Mutations in a minibinder against a Flavobacteriaceae membrane-binding protein

The target was a membrane-binding protein from Flavobacteriaceae.

Target sequence: MRKIIIFSLLLAITYTVNAQQLRYVPGGAAKLFPTGWHKFVSQGVTFDVEVANGSLVKGNVKWLDNSTYSGSFANNEISGKGTYTWNNGERYEGSFKKNERSGKGTMYMKDGTKFSGKWKNNKKNGKGKLWDKDGNLTAVGVWKDDVLVEEKKNKK

Starting binder sequence: MYIEDLNLYVEGKKKEFRIRIYKDGKLLKEFIIKDVKDFDLDGKDISDEVVKRFKEVIKEFFEKQ

Modelled complex:
């Protein structure tokens, strides 16, 4: 069966429940290209990327919903340093691992707030800081699975 | 591979591998490569057989130009 219908329904659900997942990278077609910089479309996804030994190295990807990624790859997955922009305008800049936010990074939310800190498996996890839309620091502490569990109230 | 002036659109589904070759926005040729095992472009890899078949198709295309 074709997977197109399931993909569209997942996008709608993600918007209402969890909009923070990264799009899948259909990078297998990189194996068709010699080492060097290439522009191609595969499975509806636009690639403008460096390929080496049949694998994605770095570059730019644009999905049909206008989400984008710019940065590094490993094992044809989003990995290393980069910037991912969702179709709603939210943006993450920082480290990735296995197509997930992981390590140090900054998330810019649609309402103008931002969070900078540690990530694991796409969730805030570890030390971090939160700013409001006006640039005022509003929280400093430790997050666990997106939940602030320790707040430092007198050390801004 | 000598495809710098060409845009490639690649689509795979079970056992078929479709290639559309464009130049300056115009479709020049479309190929469907059949008889490939367990091909899945939405995965991380493609088989060496598909790679070999692709290279043969591209070589034949350029030899007939």
């Amino acid at each position: 069966m074709r997977k197109i219908i399931i993909f569209s329904l997942l996008l709608a659900i993600t918007y209402t429940v969890n909009a923070q997942q990264l799009r899948y990278v259909p990078g297998g077609a990189a194996k068709l290209f010699p080492t060097g910089w290439h522009k191609f479309v595969s499975q509806g996804v636009t690639f403008d990327v460096e390929v080496a030994n049949g694998s994605l190295v770095k570059g730019n990807v644009k999905w049909l919903d206008n989400s984008t990624y710019s940065g590094s790859f490993a094992n044809n997955e989003i990995s290393g340093k980069g910037t991912y922009t969702w179709n709603n305008g939210e943006r993450y800049e920082g480290s990735f691992k296995k197509n997930e936010r992981s390590g140090k990074g900054t998330m810019y939310m649609k309402d103008g707030t931002k969070f900078s800190g540690k990530w694991k498996n796409n969730k805030k996890n570890g030390k971090g800081k939160l700013w409001d839309k006006d640039g005022n620091l509003t929280a400093v502490g430790v997050w666990k699975d997106d939940v602030l569990v320790e707040e430092k109230k007198n050390k801004k | 591979m000598y495809i710098e002036d060409l845009n490639l659109y690649v689509e795979g589904k079970k056992k078929e591998f479709r290639i559309r070759i464009y130049k300056d926005g115009k479709l020049l040729k479309e190929f469907i490569i059949k008889d490939v095992k367990d091909f899945d472009l939405d995965g991380k890899d493609i088989s060496d057989e598909v790679v070999k078949r692709f290279k043969e198709v591209i070589k034949e295309f350029f030899e007939k130009q």

All structures and binding outcomes below were predicted by computation, and none was measured in an assay.

Design 1. The binder carrying Y9K/L41I/D42S was predicted to underperform the parent sequence, here the starting binder, in binding the target. The mutations put a positive charge in the binder's first strand and altered two adjacent loop residues. Neither sequence settled into a reliable position on the target, so contacts could not explain the decline.

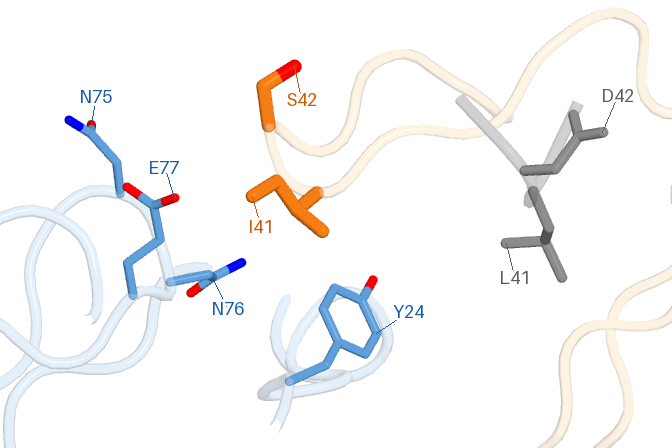
L41I/D42S near target Tyr24, Asn75, Asn76 and Glu77, with the parent overlaid on the new pose; old side chains are gray, new ones orange and target residues blue. The close-ups each come from a single predicted structure, whose polar contacts are dashed; a bond that most other predictions lack is treated as absent in the text.

Design 2. The G43H variant's modelled grip on the target was looser than the parent's. Glycine permits backbone conformations that other residues adopt poorly, so histidine may have constrained this binder loop. The docking remained too uncertain to confirm this.

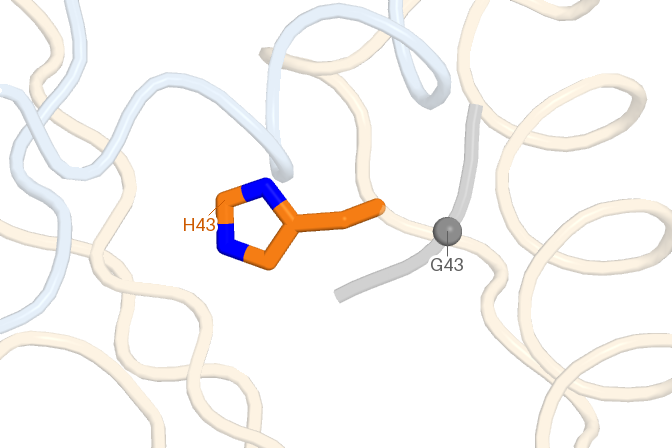
G43H with the parent overlaid on the new pose and no target residue close enough to draw.

Design 3. Predicted binding by the V10K/L41P/D48I variant trailed that of the parent sequence. The binder gained a charge in its first strand and a loop proline, and lost an acidic residue from its helix. No dependable binding mode emerged, and the three effects could not be separated.

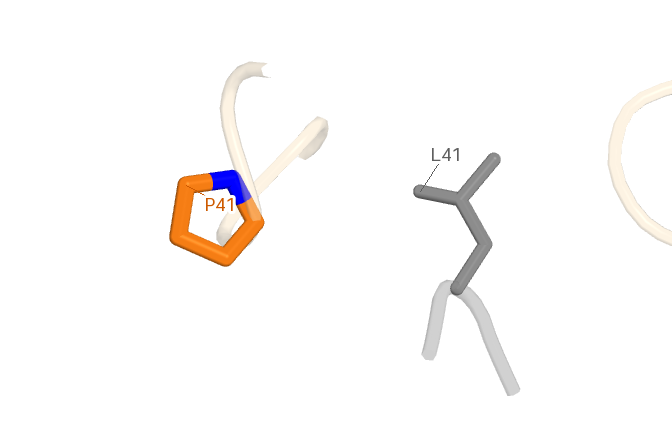
L41P with the parent overlaid on the new pose and no target residue close enough to draw.

Design 4. The mutations I3E/K13R/D42E produced a decline in computed binding. The two loop substitutions preserved charge, whereas I3E made a hydrophobic strand residue acidic. It was the largest chemical change, but without a defined interface it could not be singled out.

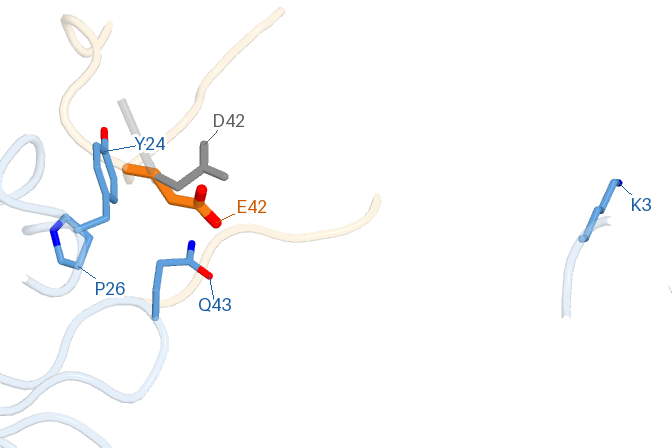
D42E with target Lys3, Tyr24, Pro26 and Gln43.

Design 5. With I3K/G43D/F54L, the binder's predicted hold on the target loosened. These mutations added charges to the first strand and the loop and removed an aromatic ring from the helix. The placement was again unresolved, and the starting binder remained the parent.

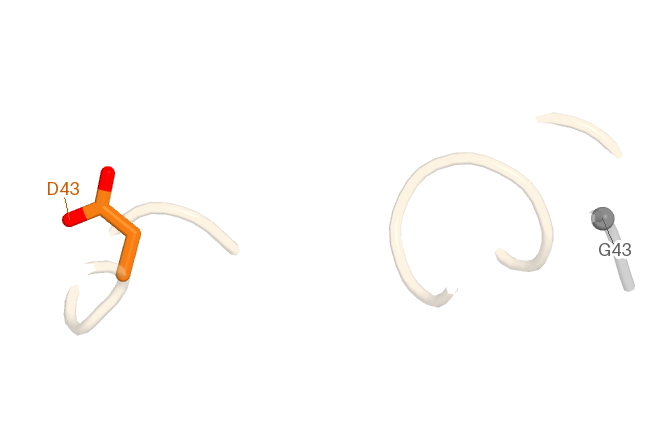
G43D with the parent overlaid on the new pose and no target residue close enough to draw.

Design 6. Introducing I3L/E4I/L8F into the binder's first strand strengthened predicted binding, and a well-defined complex appeared. Binder Leu3 packed against target Lys39, Phe40 and Val41. Binder Ile4 formed a main-chain hydrogen bond with target Val41, and binder Phe8 made a backbone hydrogen bond to target Gln43.

This pattern suggested that the binder strand had paired with the edge of a target strand. Isoleucine favors strand conformations more than glutamate does, which may have helped, although no mutation was tested alone. All three were carried forward in the new parent sequence.

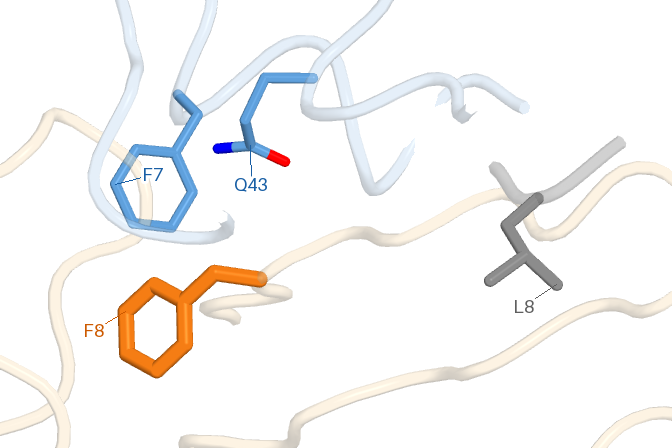
L8F near target Phe7 and Gln43, with the parent overlaid on the new pose.

Design 7. The binder carrying L3N/L6E/E11R was predicted to underperform the parent by a wide margin, and it no longer docked reliably. In the parent, binder Leu6 lay against target Leu32, Phe33 and Ser42 while its backbone bonded to that of target Val41 and Gln43. Glutamate would bring a charge to this largely hydrophobic patch, and asparagine would weaken the nonpolar packing of binder Leu3. Either seemed a likelier cause than the change at binder Glu11, which had no persistent target contact.

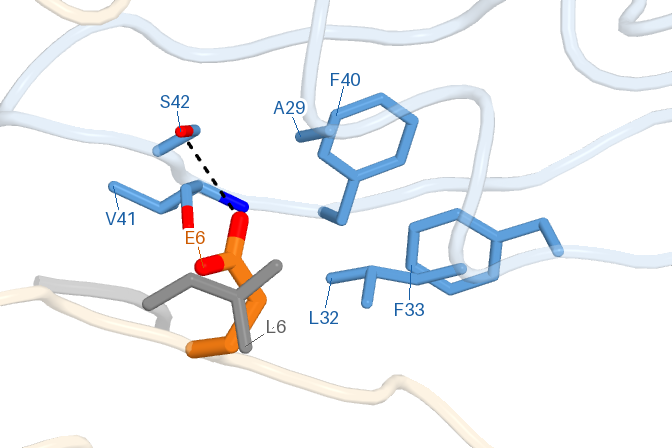
L6E with target Ala29, Leu32, Phe33, Phe40, Val41 and Ser42.

Design 8. The L3M/L41Y/F54Y variant's modelled grip was about as tight as the parent's. Binder Met3 kept the contacts with target Lys39 and Phe40 but lost Val41. At binder position 41, tyrosine exchanged leucine's packing on target Ala29 and Gln43 for a backbone hydrogen bond to Gln43. Binder Tyr54 still met target Leu32 but no longer Phe33. The substitutions retained much of their nonpolar character, which may explain why the set was tolerated. The parent was kept.

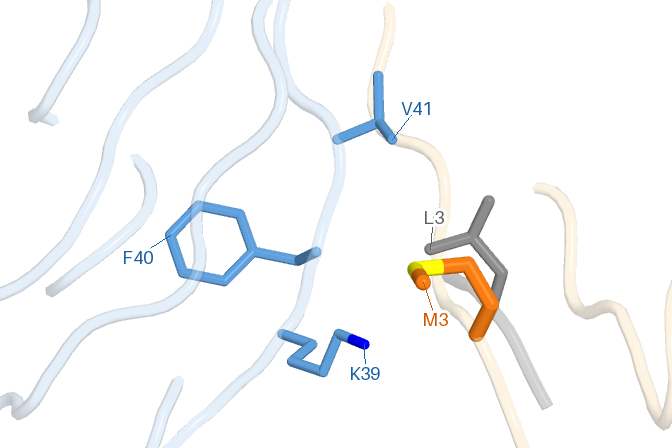
L3M with target Lys39, Phe40 and Val41.

Design 9. Predicted binding by the L6R/L41Y/I46L variant fell far behind that of the parent, and the defined complex was lost. L41Y had been tolerated in design 8, which pointed toward the other two mutations. Arginine at binder position 6, like glutamate before it, would place a charge against target Leu32 and Phe33. Binder Ile46 had packed on target Gly28 and Leu32 and made a backbone hydrogen bond to Lys31, so leucine's different branching might also have spoiled the fit against this helix.

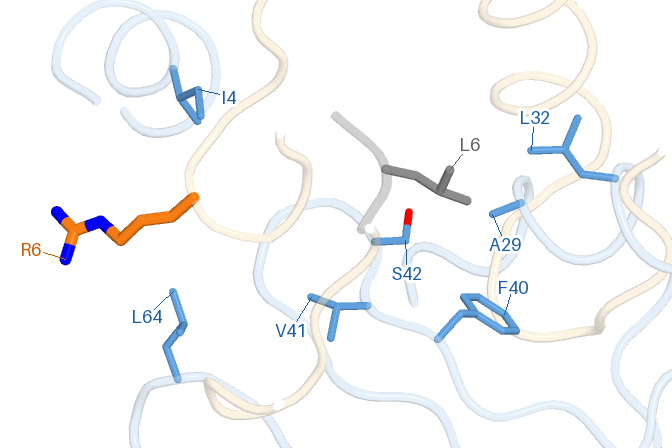
L6R overlaid on the parent's pose, with target residues including Ala29, Leu32, Phe40, Val41 and Ser42.

Design 10. The single mutation I4Y caused a large decline in computed binding and left the binder's placement uncertain. Binder Ile4 had engaged the target only through its main-chain bond with Val41, so lost side-chain contacts did not explain the result. The compact, beta-branched isoleucine may have held the strand in a shape suited to pairing, which neither tyrosine nor the original glutamate reproduced.

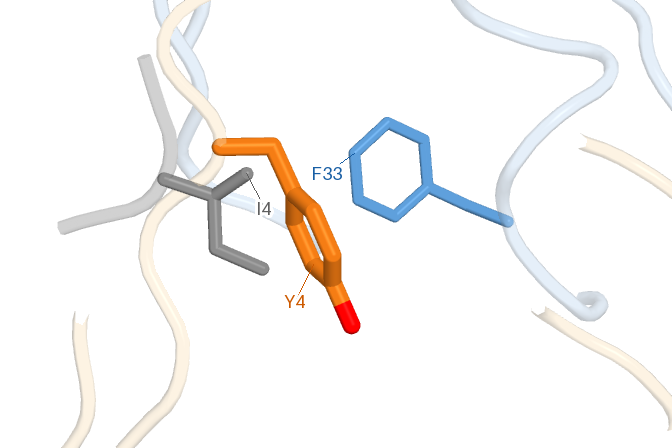
I4Y with target Phe33.

Design 11. With F8P/L41P/F54T, the predicted hold loosened sharply, and no reliable complex remained. Proline lacks an amide hydrogen and distorts strands, making it a poor replacement where binder Phe8 made a backbone bond to target Gln43. Threonine was probably too small and polar to cover target Leu32 and Phe33 as binder Phe54 had. Binder Leu41, which had rested on target Ala29 and Gln43, changed too, so the individual contributions were unresolved.

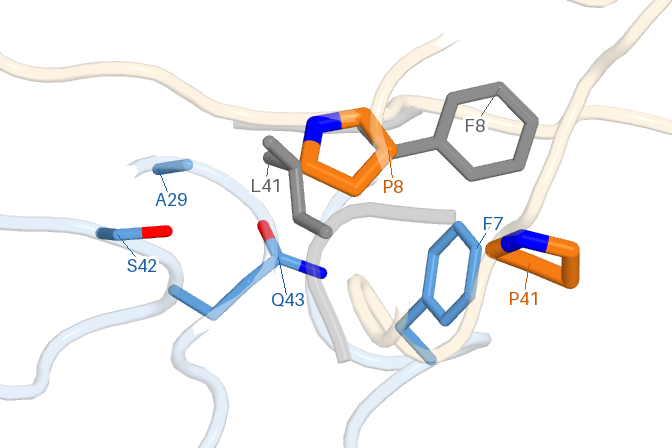
F8P/L41P overlaid on the parent's pose, with target Phe7, Ala29, Ser42 and Gln43.

Design 12. Introducing D5E/F8I/L41V weakened predicted binding. Binder Glu5 packed on target Val41 as aspartate had, and binder Ile8 kept the backbone bond to target Gln43 while adding packing there. The shorter binder Val41 lost target Ala29 and only grazed Gln43. Elsewhere, binder Asp42 lost its backbone hydrogen bond to target Tyr24, and binder Ile46 lost contact with target Leu32. The strand contacts thus survived, and the decline may have come from a less well seated loop.

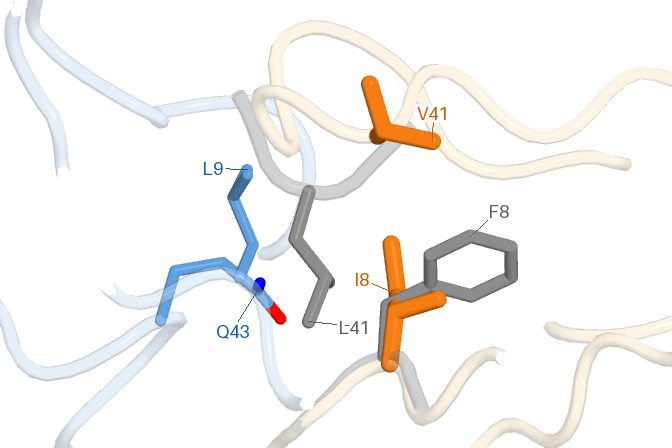
F8I/L41V near target Leu9 and Gln43, with the parent overlaid on the new pose.

Design 13. The binder carrying L3F was predicted to bind far less well than the parent and had no dependable docking position. Leucine had fitted against target Lys39, Phe40 and Val41, and methionine had been tolerated there in design 8. Hydrophobicity alone was therefore insufficient. The site appeared to suit a flexible, medium-sized side chain better than a rigid ring.

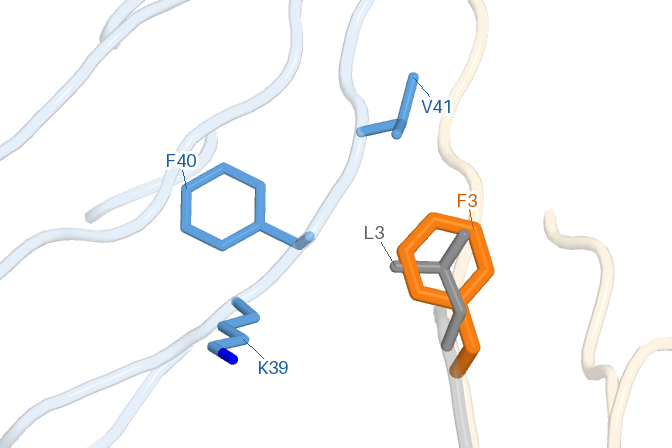
L3F with target Lys39, Phe40 and Val41.

Design 14. The L41P variant's modelled grip was essentially no tighter or looser than the parent's. Binder Pro41 made no lasting target contact, so leucine's packing on target Ala29 and Gln43 appeared dispensable. This suggested that F8P, F54T or both had driven the loss in design 11, and that the missing Ala29 contact alone did not explain design 12. The parent was kept.

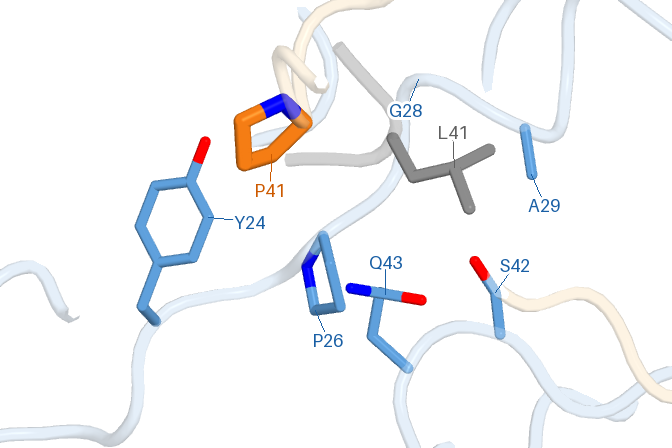
L41P with target Tyr24, Pro26, Gly28, Ala29, Ser42 and Gln43.

Design 15. Predicted binding by the G12D/K44S/S47G variant far surpassed that of the parent. None of the three binder loop residues had held a steady target contact before. Afterwards Asp12 and Gly47 still had none, and Ser44 only brushed target Tyr24, Gly28 and Asn76.

The larger changes lay at other positions. Binder Gly43 gained a main-chain hydrogen bond with target Gly27, while binder Leu41 gained a backbone bond to target Gln43 and binder Phe8 packed against the same glutamine. Binder Leu6 lost contact with target Phe33, binder Asp42 its backbone bond to target Tyr24, and binder Asp48 its salt bridge with target Lys31. A smaller residue at 44 and a flexible glycine at 47 may have let the loop settle against the glycine-rich start of the target helix. No single mutation could be credited, and all three entered the new parent sequence.

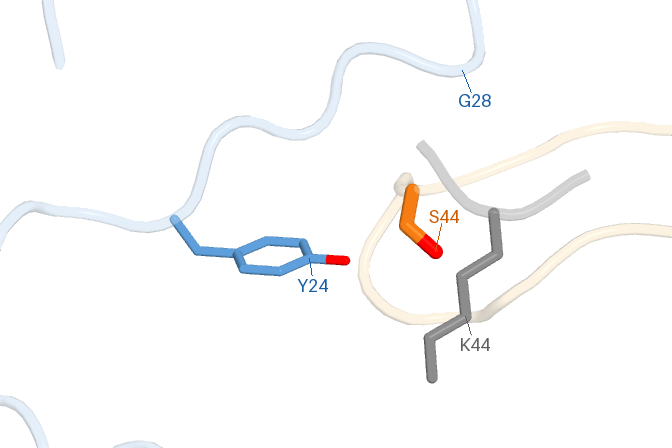
K44S near target Tyr24 and Gly28, with the parent overlaid on the new pose.

Design 16. The mutation S44L brought a steep decline in computed binding, and the docking became uncertain. Binder Ser44 had made only glancing contacts with target Tyr24, Gly28 and Asn76. Size alone was an incomplete explanation, because the longer lysine had permitted a defined complex in the previous parent. Lysine can bend toward solvent, whereas a branched, nonpolar leucine may have crowded the loop's close approach to the target.

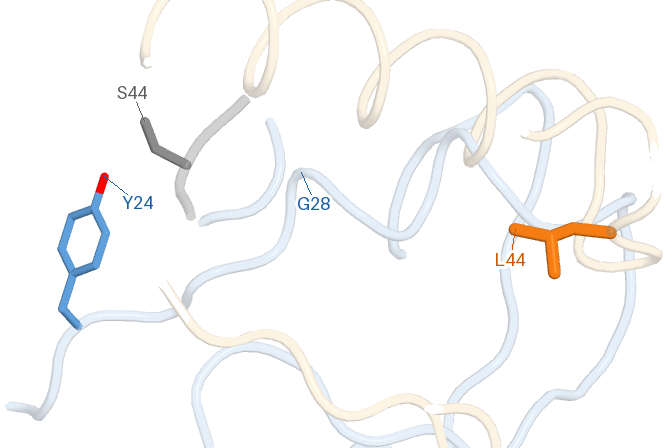
S44L overlaid on the parent's pose, with target Tyr24 and Gly28.

Design 17. With D45F, the binder's predicted hold tightened. Binder Asp45 had formed a salt bridge with target Lys31, whereas Phe45 made only slight contact with target Gly28. However, binder Asp48 regained its salt bridge with Lys31, binder Val51 packed on that lysine, and binder Phe54 gained contact with target Phe33. The benefit therefore seemed indirect: removing a competing carboxylate may have freed Lys31 to pair with Asp48 and drawn the binder helix closer. The mutation was retained.

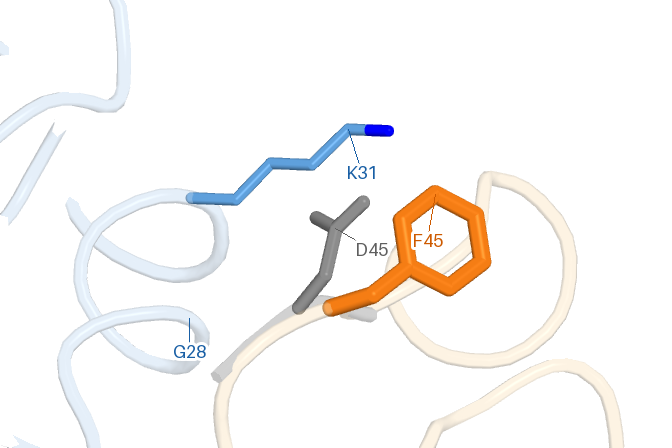
D45F with target Gly28 and Lys31.

Design 17 was the best overall. It carried I3L/E4I/L8F/G12D/K44S/D45F/S47G, had a confidently modelled interface and was predicted to bind far better than the starting binder.

Final binder sequence: MYLIDLNFYVEDKKKEFRIRIYKDGKLLKEFIIKDVKDFDLDGSFIGDEVVKRFKEVIKEFFEKQ

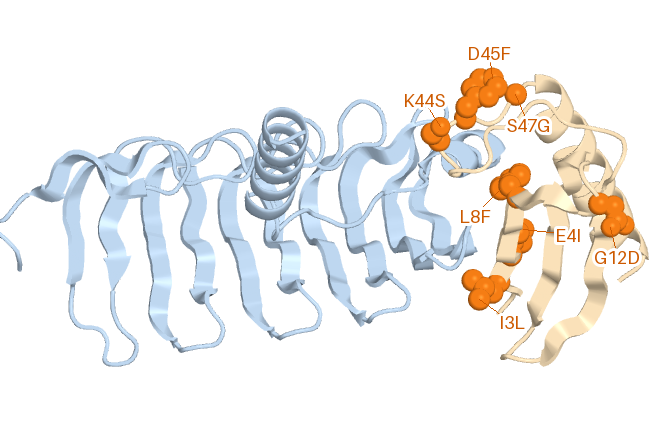
The final complex, with the target pale blue, the binder pale orange and side chains that differ from the start as orange spheres.

The predictions favored a binder that paired a strand with target Val41 and Gln43, using backbone bonds from binder positions 4, 6 and 8. Along this strand they favored leucine, or possibly methionine, at position 3 against target Lys39 to Val41, and isoleucine at position 4. Binder Asp5 rested on target Val41 and binder Phe8 on target Gln43. Target Leu32 and Phe33 formed a hydrophobic patch, covered in the best model by binder Leu6, Ile46, Val51 and Phe54.

In the binder loop, the models favored close backbone contact, with Gly43 bonding to target Gly27 and Gly28, Asp42 hydrogen-bonding to target Tyr24, and a small polar serine at position 44. Binder position 41 tolerated even proline in the background tested. Target Lys31 was best served by a salt bridge from binder Asp48, with phenylalanine rather than a second aspartate at position 45.

The clearest substitutions to avoid, each predicted to be very costly on its own, were phenylalanine at binder position 3, tyrosine at 4 and leucine at 44. Charges at position 6, asparagine at 3, proline at 8 and threonine at 54 were also disfavored, although they were tested only alongside other mutations.